# Mutating an antibody Fv against a cystatin-B-like protein

The starting design is an antibody Fv that sits over a loop of a cystatin-B-like protein from Catostomidae, the sucker fishes, and reaches the adjoining helix and strands.

Target sequence: MDQQQNGGWSVVESATPEVQNICNKVKTQVEAFIPEVAFDHFTAVSFAHQTGKRMNFVIKVDVETSVSVHVMVSAALPGYPEDLKVLRIQYPKSSSDPLQPF

Starting design: VH: QVQLQQSGAELARPGASVKLSCKATGYTSNYLVGQWVKQRPGQGMEWIGAIPSFDGKTRYTQKFKGKATLTADKSSSTAFMQLRSLASEDSAVYYCARRPATVTEKRGIYWGQGTTLTVSS VL: QAVVTQESALTTSPGETVTLTCRSSTGAVTEGNSPNWVQEKPDHLFTGLIGGTSNRMPGVPARFSGSLIGDKAALTITGAQTEDEAIYFCALWFNHHLVFGGGTKLTVL

Computed backbone of the complex, before any changes:
Amino acid sequence: MDQQQNGGWSVVESATPEVQNICNKVKTQVEAFIPEVAFDHFTAVSFAHQTGKRMNFVIKVDVETSVSVHVMVSAALPGYPEDLKVLRIQYPKSSSDPLQPF
Amino acid sequence: QVQLQQSGAELARPGASVKLSCKATGYTSNYLVGQWVKQRPGQGMEWIGAIPSFDGKTRYTQKFKGKATLTADKSSSTAFMQLRSLASEDSAVYYCARRPATVTEKRGIYWGQGTTLTVSS
Amino acid sequence: QAVVTQESALTTSPGETVTLTCRSSTGAVTEGNSPNWVQEKPDHLFTGLIGGTSNRMPGVPARFSGSLIGDKAALTITGAQTEDEAIYFCALWFNHHLVFGGGTKLTVL
């Protein structure tokens, strides 16, 4: 994974099936930040990644019409994609809000 | 800083309905997850339910289904709870509670000052 | 269905460390229950202390800390003060529903 832009973060890209799998694995962790809310939809839209001693992702996830959550996810290398941890979220976000590491 | 201002005390007759309000100040977003709690002496704290401002989906404790209706007005940052078919057991202090506007950590809940409801026959 | 259980009363003295506990009838309390602690003082003064097991609300004194101890959530007051005399409620999330314990009356003598 490329790590040299914006402090070692990649450009933002459209989500892939692999990124969607990451989201599926961490959905429960994301919901724990806002336990009143159960997400009926949890669809990755875009992401950026950063590779070093850890594999890090920032992911835009659509959860409702025009509403998203931005999720910071981390995993140790080697070991990725095991033991994914949600570090923090931003919710709610507009689906048009730009995605950037936070 | 978010502050929650609840509507004033209510006196009602059995069988009536009441609508309690909870306005957030210091917060201009049309998002807040609104929650409601009932407190009676000897009965402890009972969570009534919650409504997020954005998706309108509600969750109720089973006991309060049919008794309470939660709504929200995003433009005024105000959450509402209507209690119907009032009876003496509905006399209580009702609190609204809300989560911070942006959730970047697993934080607790902000509380309103409570609204006393008295149902007298 | 879940029942959340707390000590009904505890007594401590100024300067002492006291720990309040919160147990679940469904099993061990975990991070997934997102334990919350709330202080009630006279005149219905409710103050959120802790959320997400250990995260202190803004303005809450550092002497208040939250943790998981064994199968329970815990609120620890390190160096209790007389103004800490209050009722402390624990609340746990179960499948997007919040359940309160009965509250612990803390007396500081």
């Amino acid at each position: 994974m490329d790590q040299q832009q914006n402090g070692g973060w990649s450009v933002v890209e459209s989500a892939t099936p692999e990124v969607q799998n990451i989201c599926n694995k961490v959905k429960t962790q994301v919901e724990a930040f806002i336990p009143e809310v159960a997400f009926d939809h949890f669809t990755a839209v875009s992401f950026a990644h950063q590779t070093g001693k850890r594999m890090n992702f920032v992911i835009k996830v659509d959860v409702e019409t025009s509403v998203s959550v931005h999720v910071m996810v981390s995993a140790a290398l080697p070991g990725y994609p095991e033991d994914l941890k949600v570090l923090r979220i931003q919710y709610p976000k507009s689906s048009s809000d730009p995605l950037q590491p936070f | 800083q978010v502050q929650l201002q609840q509507s004033g005390a209510e006196l009602a007759r059995p069988g009536a309905s009441v609508k309690l309000s909870c306005k957030a100040t210091g917060y201009t977003s049309n998002y807040l997850v609104g929650q409601w709690v009932k407190q009676r002496p000897g009965q402890g704290m009972e969570w009534i339910g919650a409504i997020p401002s954005f998706d309108g989906k509600t969750r109720y404790t089973q006991k309060f289904k049919g008794k309470a209706t939660l709504t929200a007005d995003k433009s005024s940052s105000t959450a509402f709870m209507q209690l119907r078919s009032l009876a003496s057991e509905d006399s209580a202090v009702y609190y609204c509670a809300r989560r911070p506007a942006t959730v970047t950590e697993k934080r607790g809940i902000y509380w309103g000052q409570g609204t006393t409801l008295t149902v007298s026959s | 269905q879940a029942v959340v259980t707390q000590e009904s009363a505890l007594t401590t003295s100024p300067g002492e460390t006291v720990t309040l506990t919160c147990r679940s009838s469904t099993g061990a309390v975990t991070e997934g229950n997102s334990p919350n602690w709330v202080q009630e003082k006279p005149d219905h003064l409710f103050t959120g202390l802790i959320g997400g097991t250990s995260n202190r609300m803004p303005g809450v004194p550092a002497r208040f800390s939250g943790s998981l101890i064994g199968d329970k959530a815990a609120l620890t007051i390190t160096g209790a003060q007389t103004e800490d005399e209050a009722i402390y409620f624990c609340a746990l999330w179960f499948n997007h529903h919040l359940v309160f314990g009965g509250g612990t009356k803390l007396t500081v003598l």

All structures and changes in binding here are computed, not measured. HC and LC mark the binder's heavy and light chains, and residues without a prefix are the target's. Numbering runs sequentially along each chain.

Target E36 forms a salt bridge with HC R99 and a hydrogen bond with HC Q35, surrounded by HC V33, HC A50 and LC W93. LC H96 hydrogen-bonds to the backbone on either side, at P35 and V37. HC Y31 and HC F54 rest against P92, while HC K106 lies along the helix at A32 and F33. Each variant is made from, and compared with, the best design so far, called the parent.

## HC A101->L + HC K106->E

Problem: Is this variant predicted to be a better or a worse binder?

Solution: A better binder, and it becomes the parent. In CDR-H3, alanine only grazes Y91 and P92, whereas leucine packs against both and I34, plausibly filling a hydrophobic gap. HC E106 gives up lysine's helix contacts, while LC S34 gains a hydrogen bond to the A32 backbone. Neither mutation can be credited alone.

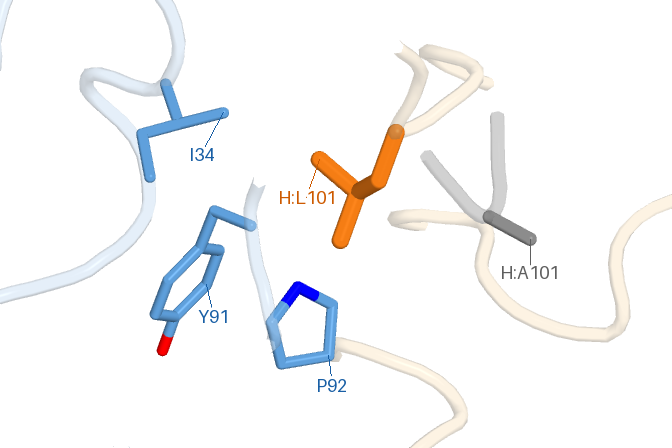
HC A101->L, with the old side chain gray, the new one orange, and target I34, Y91 and P92 blue. These views use one predicted model apiece and draw its polar contacts as dashes; only those that persist from model to model count as bonds in the text.

## HC P52->L + HC I109->Y

Problem: True or false: these mutations cost the binder some predicted binding.

Solution: False; it gains predicted binding, and both carry forward. Leucine in CDR-H2 settles against V37, which proline only brushes. Tyrosine in CDR-H3 hydrogen-bonds to E36, as isoleucine's side chain cannot. Either improved match to the loop could explain the gain.

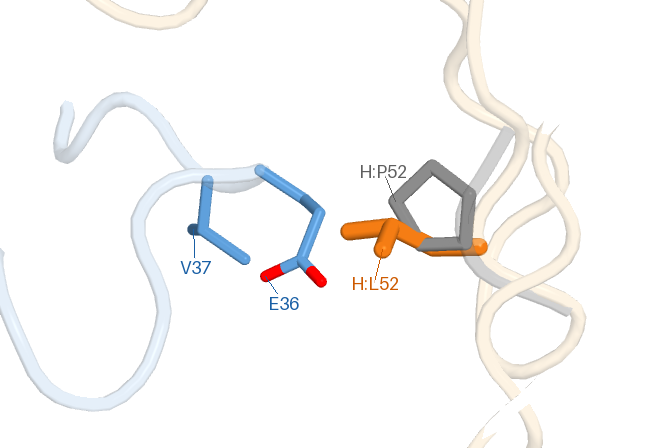
HC P52->L beside target E36 and V37.

## HC Y31->N + HC R99->K + HC L101->F + HC R107->L

Problem: Is the binder now expected to attach better than before?

Solution: No, it is expected to attach less well. HC K99 keeps arginine's hydrogen bond to the F33 backbone but loses the E36 salt bridge. HC L107 drops a hydrogen bond to A32, while HC N31 and HC F101 retain their packing partners. The lost polar contacts may be responsible, suggesting that positive charge alone cannot replace arginine's reach and shape.

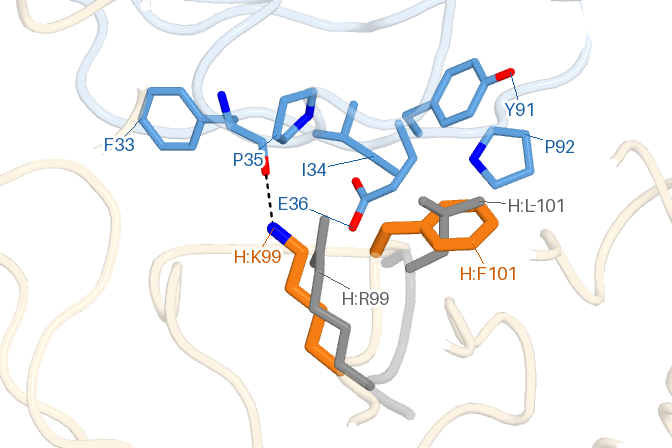
HC L101->F + HC R99->K with target F33 through E36, Y91 and P92.

## HC T102->V + HC T104->R

Problem: Does this pair improve or worsen predicted binding?

Solution: Neither; the prediction looks neutral, and the parent stays. HC V102 skims the target much as threonine does. HC R104 gives up packing on F33 and I89 and brings its positive charge near R88. That looks unfavorable, so the contacts do not explain the tolerance.

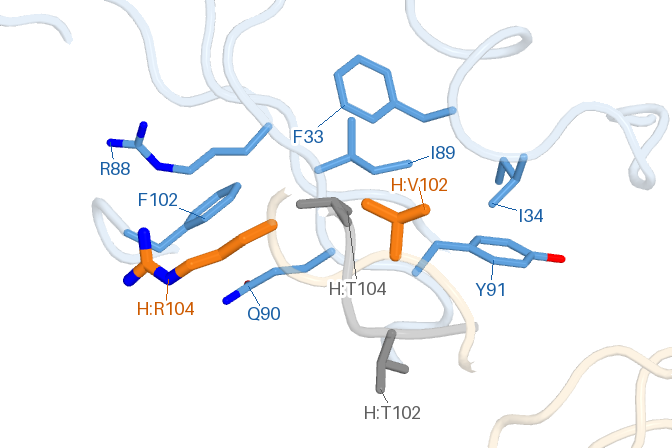
HC T104->R + HC T102->V with target F33 and R88 through Y91.

## HC R99->G + HC T104->I

Problem: Do these mutations undermine what the parent is modelled to do well?

Solution: Yes, predicted binding falls sharply. No reliable pose emerges, so the new contacts are unknown. Glycine cannot supply arginine's salt bridge to E36, a likely cause, though the threonine lying against F33 and I89 changes too.

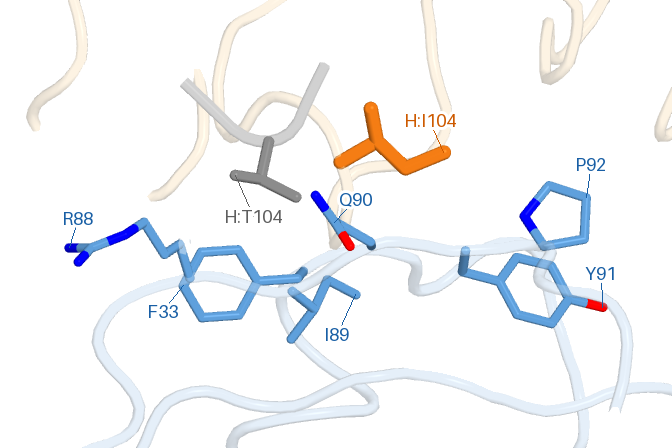
HC T104->I laid onto the parent's pose, near target F33, R88 and I89.

## HC R99->G + LC S34->E + LC W93->F + LC H96->Y

Problem: Does the prediction make this a better or a worse binder?

Solution: A far worse binder is predicted, and its placement is uncertain. In the parent, HC R99 and LC W93 hold E36, LC H96 bonds to the flanking backbone, and LC S34 bonds to the helix. Disturbing them together may dismantle that grip.

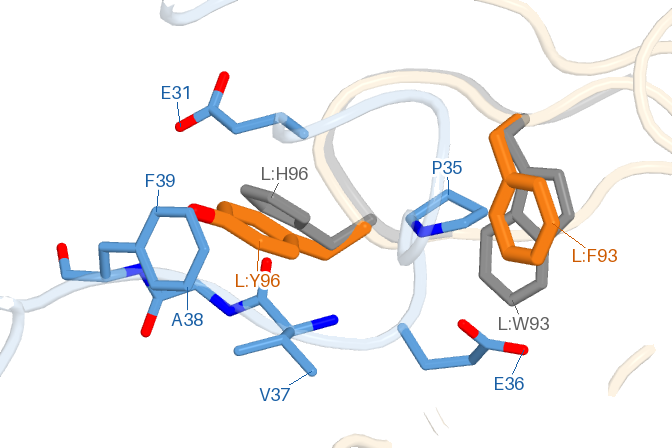
LC H96->Y + LC W93->F laid onto the parent's pose, near target E31 and P35 through F39.

## HC L32->W + HC F54->L + HC Y109->L + LC G32->L

Problem: True or false: this combination sacrifices some computed binding.

Solution: False; computed binding rises, and this variant becomes the parent. LC L32 reaches Q29 on the helix, offering a packing surface that glycine lacks. HC L54 keeps P92 but releases V67, and HC W32, like the leucine before it, makes no lasting contact. HC L109 loses tyrosine's hydrogen bond to E36, yet HC Q35, HC A50 and HC R59 gain contacts there. The helix contact and the resettled loop may both help.

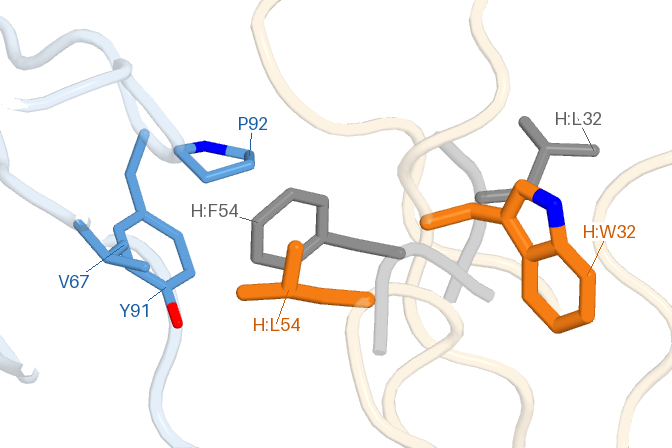
HC F54->L + HC L32->W with target V67, Y91 and P92.

## HC V33->I + LC E31->T

Problem: Does the modelled binder attach better after these mutations?

Solution: No, it is modelled to attach about as before, so neither is kept. The larger HC I33 adds I34 to its contact with E36, while LC T31 stays peripheral, like the glutamate it replaces. Packing lost elsewhere, including at V37 and P92, may offset the additions.

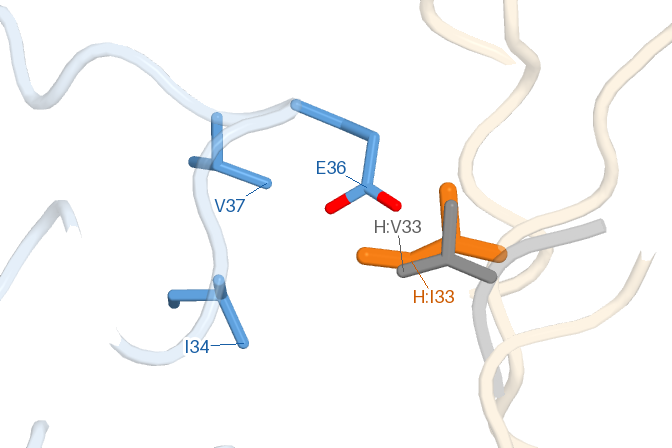
HC V33->I beside target I34, E36 and V37.

## HC R99->T + HC R107->Y

Problem: Is binding predicted to improve or worsen?

Solution: It is predicted to worsen greatly. HC T99 hydrogen-bonds to E36 but lacks arginine's salt bridge and its packing along I34, P35 and E36. HC Y107 newly engages I34, I89 and the Y91 backbone, which apparently cannot make up for removing the glutamate's charged partner.

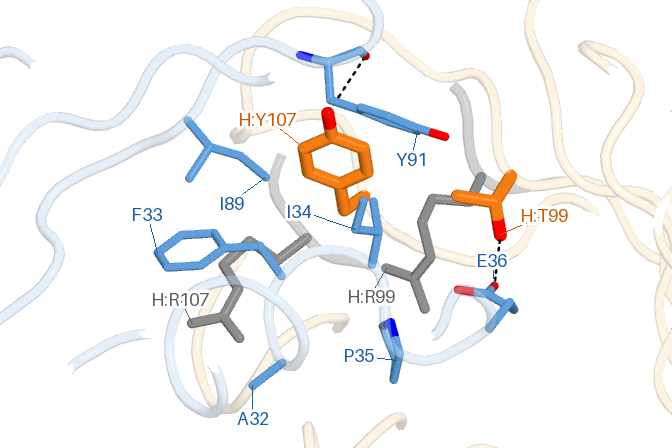
HC R99->T + HC R107->Y with target I34, P35, E36, I89 and Y91.

## HC T102->A + LC W93->Y

Problem: Does this pair undermine the parent's predicted hold?

Solution: Yes, the predicted hold weakens. HC A102 loses threonine's backbone-to-backbone hydrogen bond with Y91. LC Y93 preserves tryptophan's packing partners and adds a hydrogen bond to E36, but HC R99 stops packing against P35 and E36. The extra bond may be worth less than the fit it accompanies losing.

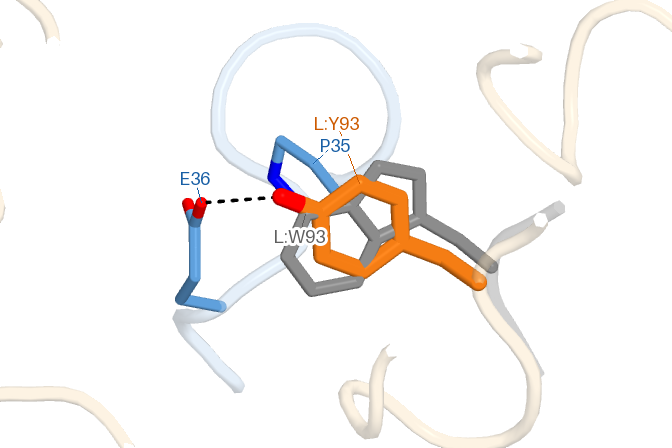
LC W93->Y beside target P35 and E36.

## HC L52->F + HC D55->M + HC R107->A + LC H96->W

Problem: Should we expect a better or a worse binder?

Solution: A much worse one, by prediction. LC W96 keeps histidine's hydrogen bond to V37 but loses the one to P35, along with the E31 contact. Both it and HC F52 now press on E36, possibly crowding the loop. HC M55 removes a negative charge near E64 without rescuing the variant, and HC A107 hardly reaches the target.

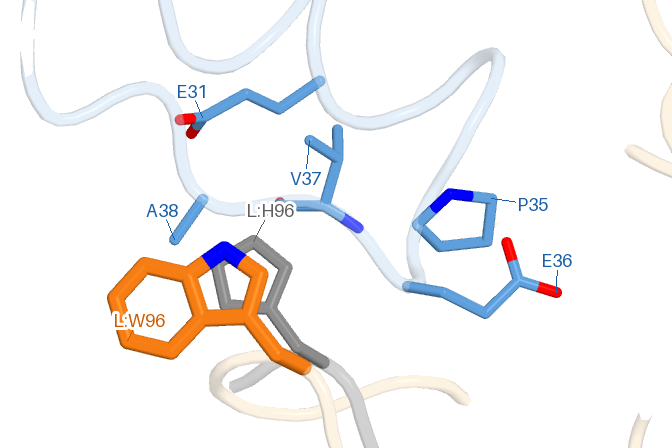
LC H96->W with target E31 and P35 through A38.

## HC L101->N + LC L32->W

Problem: True or false: this variant gives up some predicted binding.

Solution: True, a great deal of predicted binding is lost. Polar HC N101 only grazes Y91 and P92, where leucine packs. LC W32 spreads from Q29 onto T28 and A32, but wider helix coverage seems unable to replace that hydrophobic contact, and the bulk could carry its own cost.

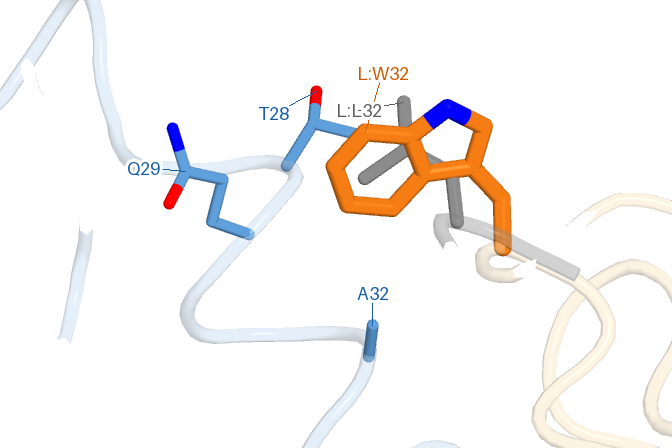
LC L32->W beside target T28, Q29 and A32.

## HC A50->F + HC L101->A

Problem: Is this variant computed to attach better than the parent?

Solution: No, it is computed to attach less well. Alanine is too short to keep leucine's packing on Y91 and P92, while HC F50 adds bulk against E36 and V37. The pose shifts, moving HC L52 from V37 to Y91 and P92. Either mutation could drive the rearrangement.

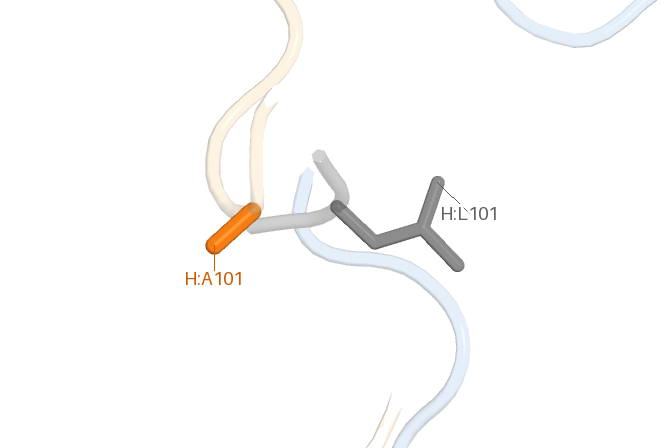
HC L101->A, with the parent laid onto the new pose and no target residue near enough to draw.

## HC Y31->H + HC T104->I + HC R107->G + LC E31->D

Problem: Do these mutations improve or worsen modelled binding?

Solution: Neither; modelled binding is comparable, and the parent remains. HC H31 still offers P92 a ring. HC I104 trades Q90 and F102 for F33 and adds a backbone hydrogen bond with I89. HC G107 and LC D31 replace residues with little or no contact, which may explain their tolerance.

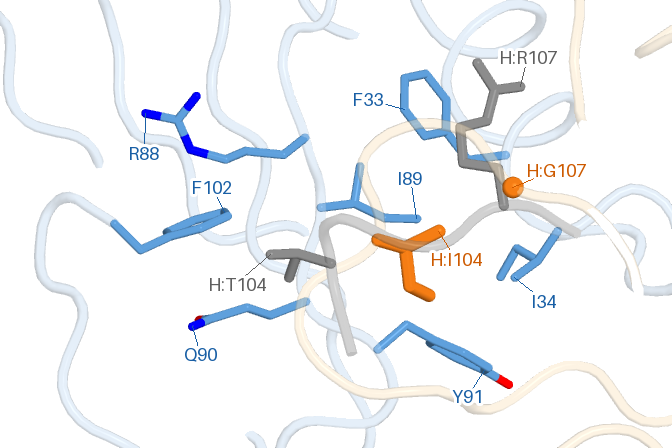
HC T104->I + HC R107->G with target F33, I89, Q90 and F102.

## HC L101->A + LC L32->G

Problem: Does restoring these starting residues undermine the parent's predicted binding?

Solution: Yes, the predicted loss is large. Alanine gives up the packing on Y91 and P92, and glycine leaves Q29 behind. This supports a role for the leucines' nonpolar bulk, without separating their shares.

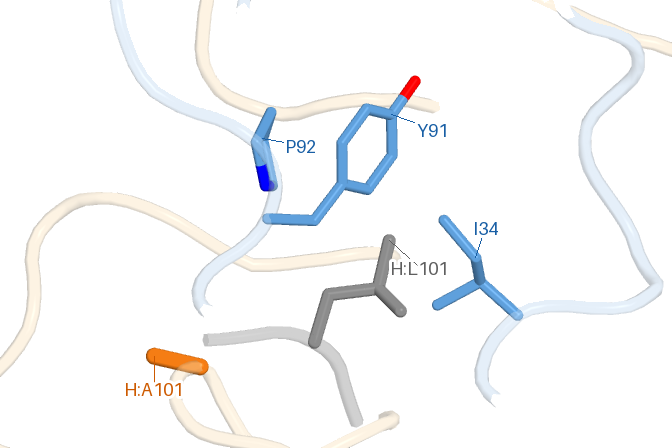
HC L101->A beside target I34, Y91 and P92.

## HC Y31->W + HC L52->F + HC L101->W + LC W93->I

Problem: Is the computed result a better or a worse binder?

Solution: A far worse binder is computed, with no dependable pose to inspect. Larger rings might overfill the spaces beside V37, Y91 and P92, while isoleucine removes the flat surface against P35 and E36. Both ideas rest only on the parent's structure.

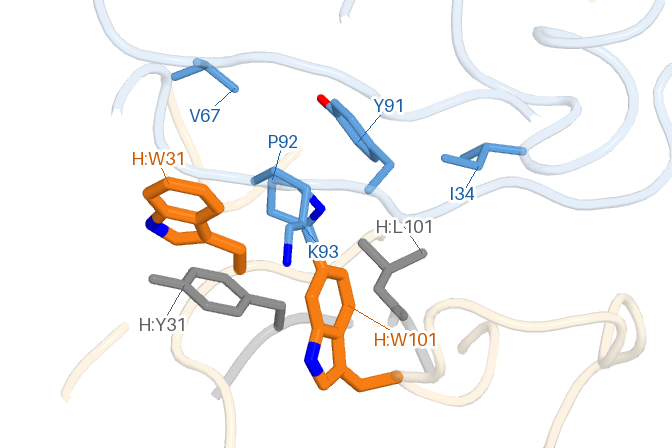
HC L101->W + HC Y31->W laid onto the parent's pose, near target I34, V67, Y91 and P92.

## HC R99->I + HC T102->Y

Problem: True or false: this pair is expected to cost binding.

Solution: True, a severe loss is expected. HC Y102 preserves the backbone hydrogen bond to Y91, but uncharged HC I99 scarcely reaches E36. Losing arginine's salt bridge and loop packing is the likelier cause.

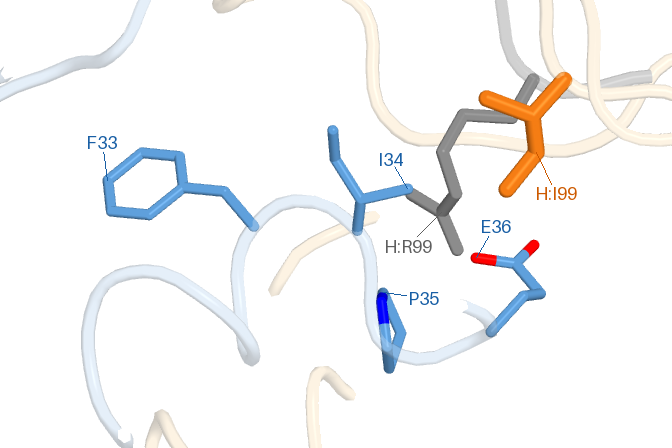
HC R99->I beside target F33 through E36.

## HC Y31->F + HC A50->F + HC R99->S + LC S34->D

Problem: Does predicted attachment get better with this combination?

Solution: No, predicted attachment is weaker. The binder adopts a different pose: HC F31 leaves P92 for E18, V19, F47 and F57, HC F50 meets P78, and LC D34 meets P81. HC S99 finds no stable partner. Losing the E36 salt bridge may help release the original site.

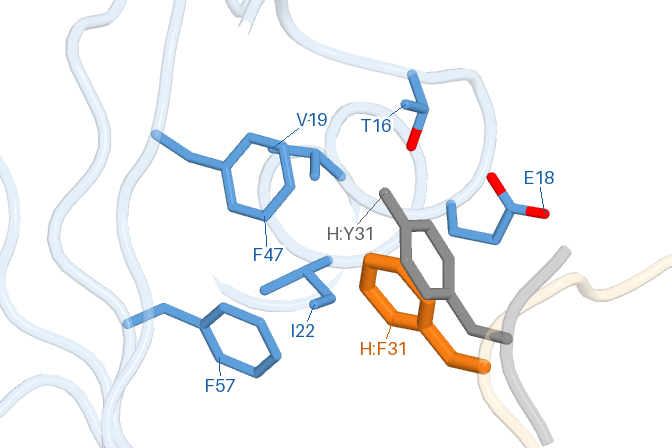
HC Y31->F, with the parent laid onto the new pose, near target E18, V19, F47 and F57.

## What this target wants from a binder

The best design carries HC L32->W + HC P52->L + HC F54->L + HC A101->L + HC K106->E + HC I109->L + LC G32->L. It is predicted to bind far better than the start, with a confidently modelled interface.

Final design: VH: QVQLQQSGAELARPGASVKLSCKATGYTSNYWVGQWVKQRPGQGMEWIGAILSLDGKTRYTQKFKGKATLTADKSSSTAFMQLRSLASEDSAVYYCARRPLTVTEERGLYWGQGTTLTVSS VL: QAVVTQESALTTSPGETVTLTCRSSTGAVTELNSPNWVQEKPDHLFTGLIGGTSNRMPGVPARFSGSLIGDKAALTITGAQTEDEAIYFCALWFNHHLVFGGGTKLTVL

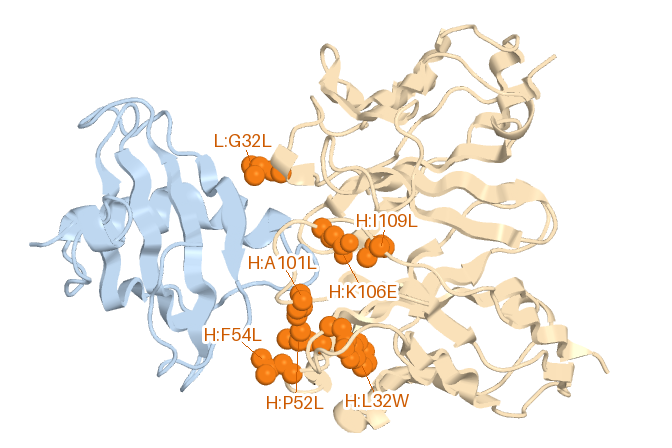
The whole final complex, with the target pale blue, the binder pale orange, and side chains that differ from the start as orange spheres.

The predictions favor a close grip on the loop around E36: arginine at HC 99 for the salt bridge, glutamine at HC 35 for a hydrogen bond, tryptophan at LC 93 for packing, and histidine at LC 96 for the flanking backbone. Around that core they favor medium-sized hydrophobic side chains, with HC L101 against Y91 and P92, HC L52 against V37, and LC L32 against Q29. HC 104 and LC 31 appear more permissive.

Because mutations always come in groups, these preferences are inferences, best supported at HC R99 and HC L101, where every variant replacing either fares worse. The predictions argue against exchanging that arginine, even for lysine, against making that leucine small, polar or aromatic, and against crowding the target loop with larger rings at HC 50, HC 52 or LC 96.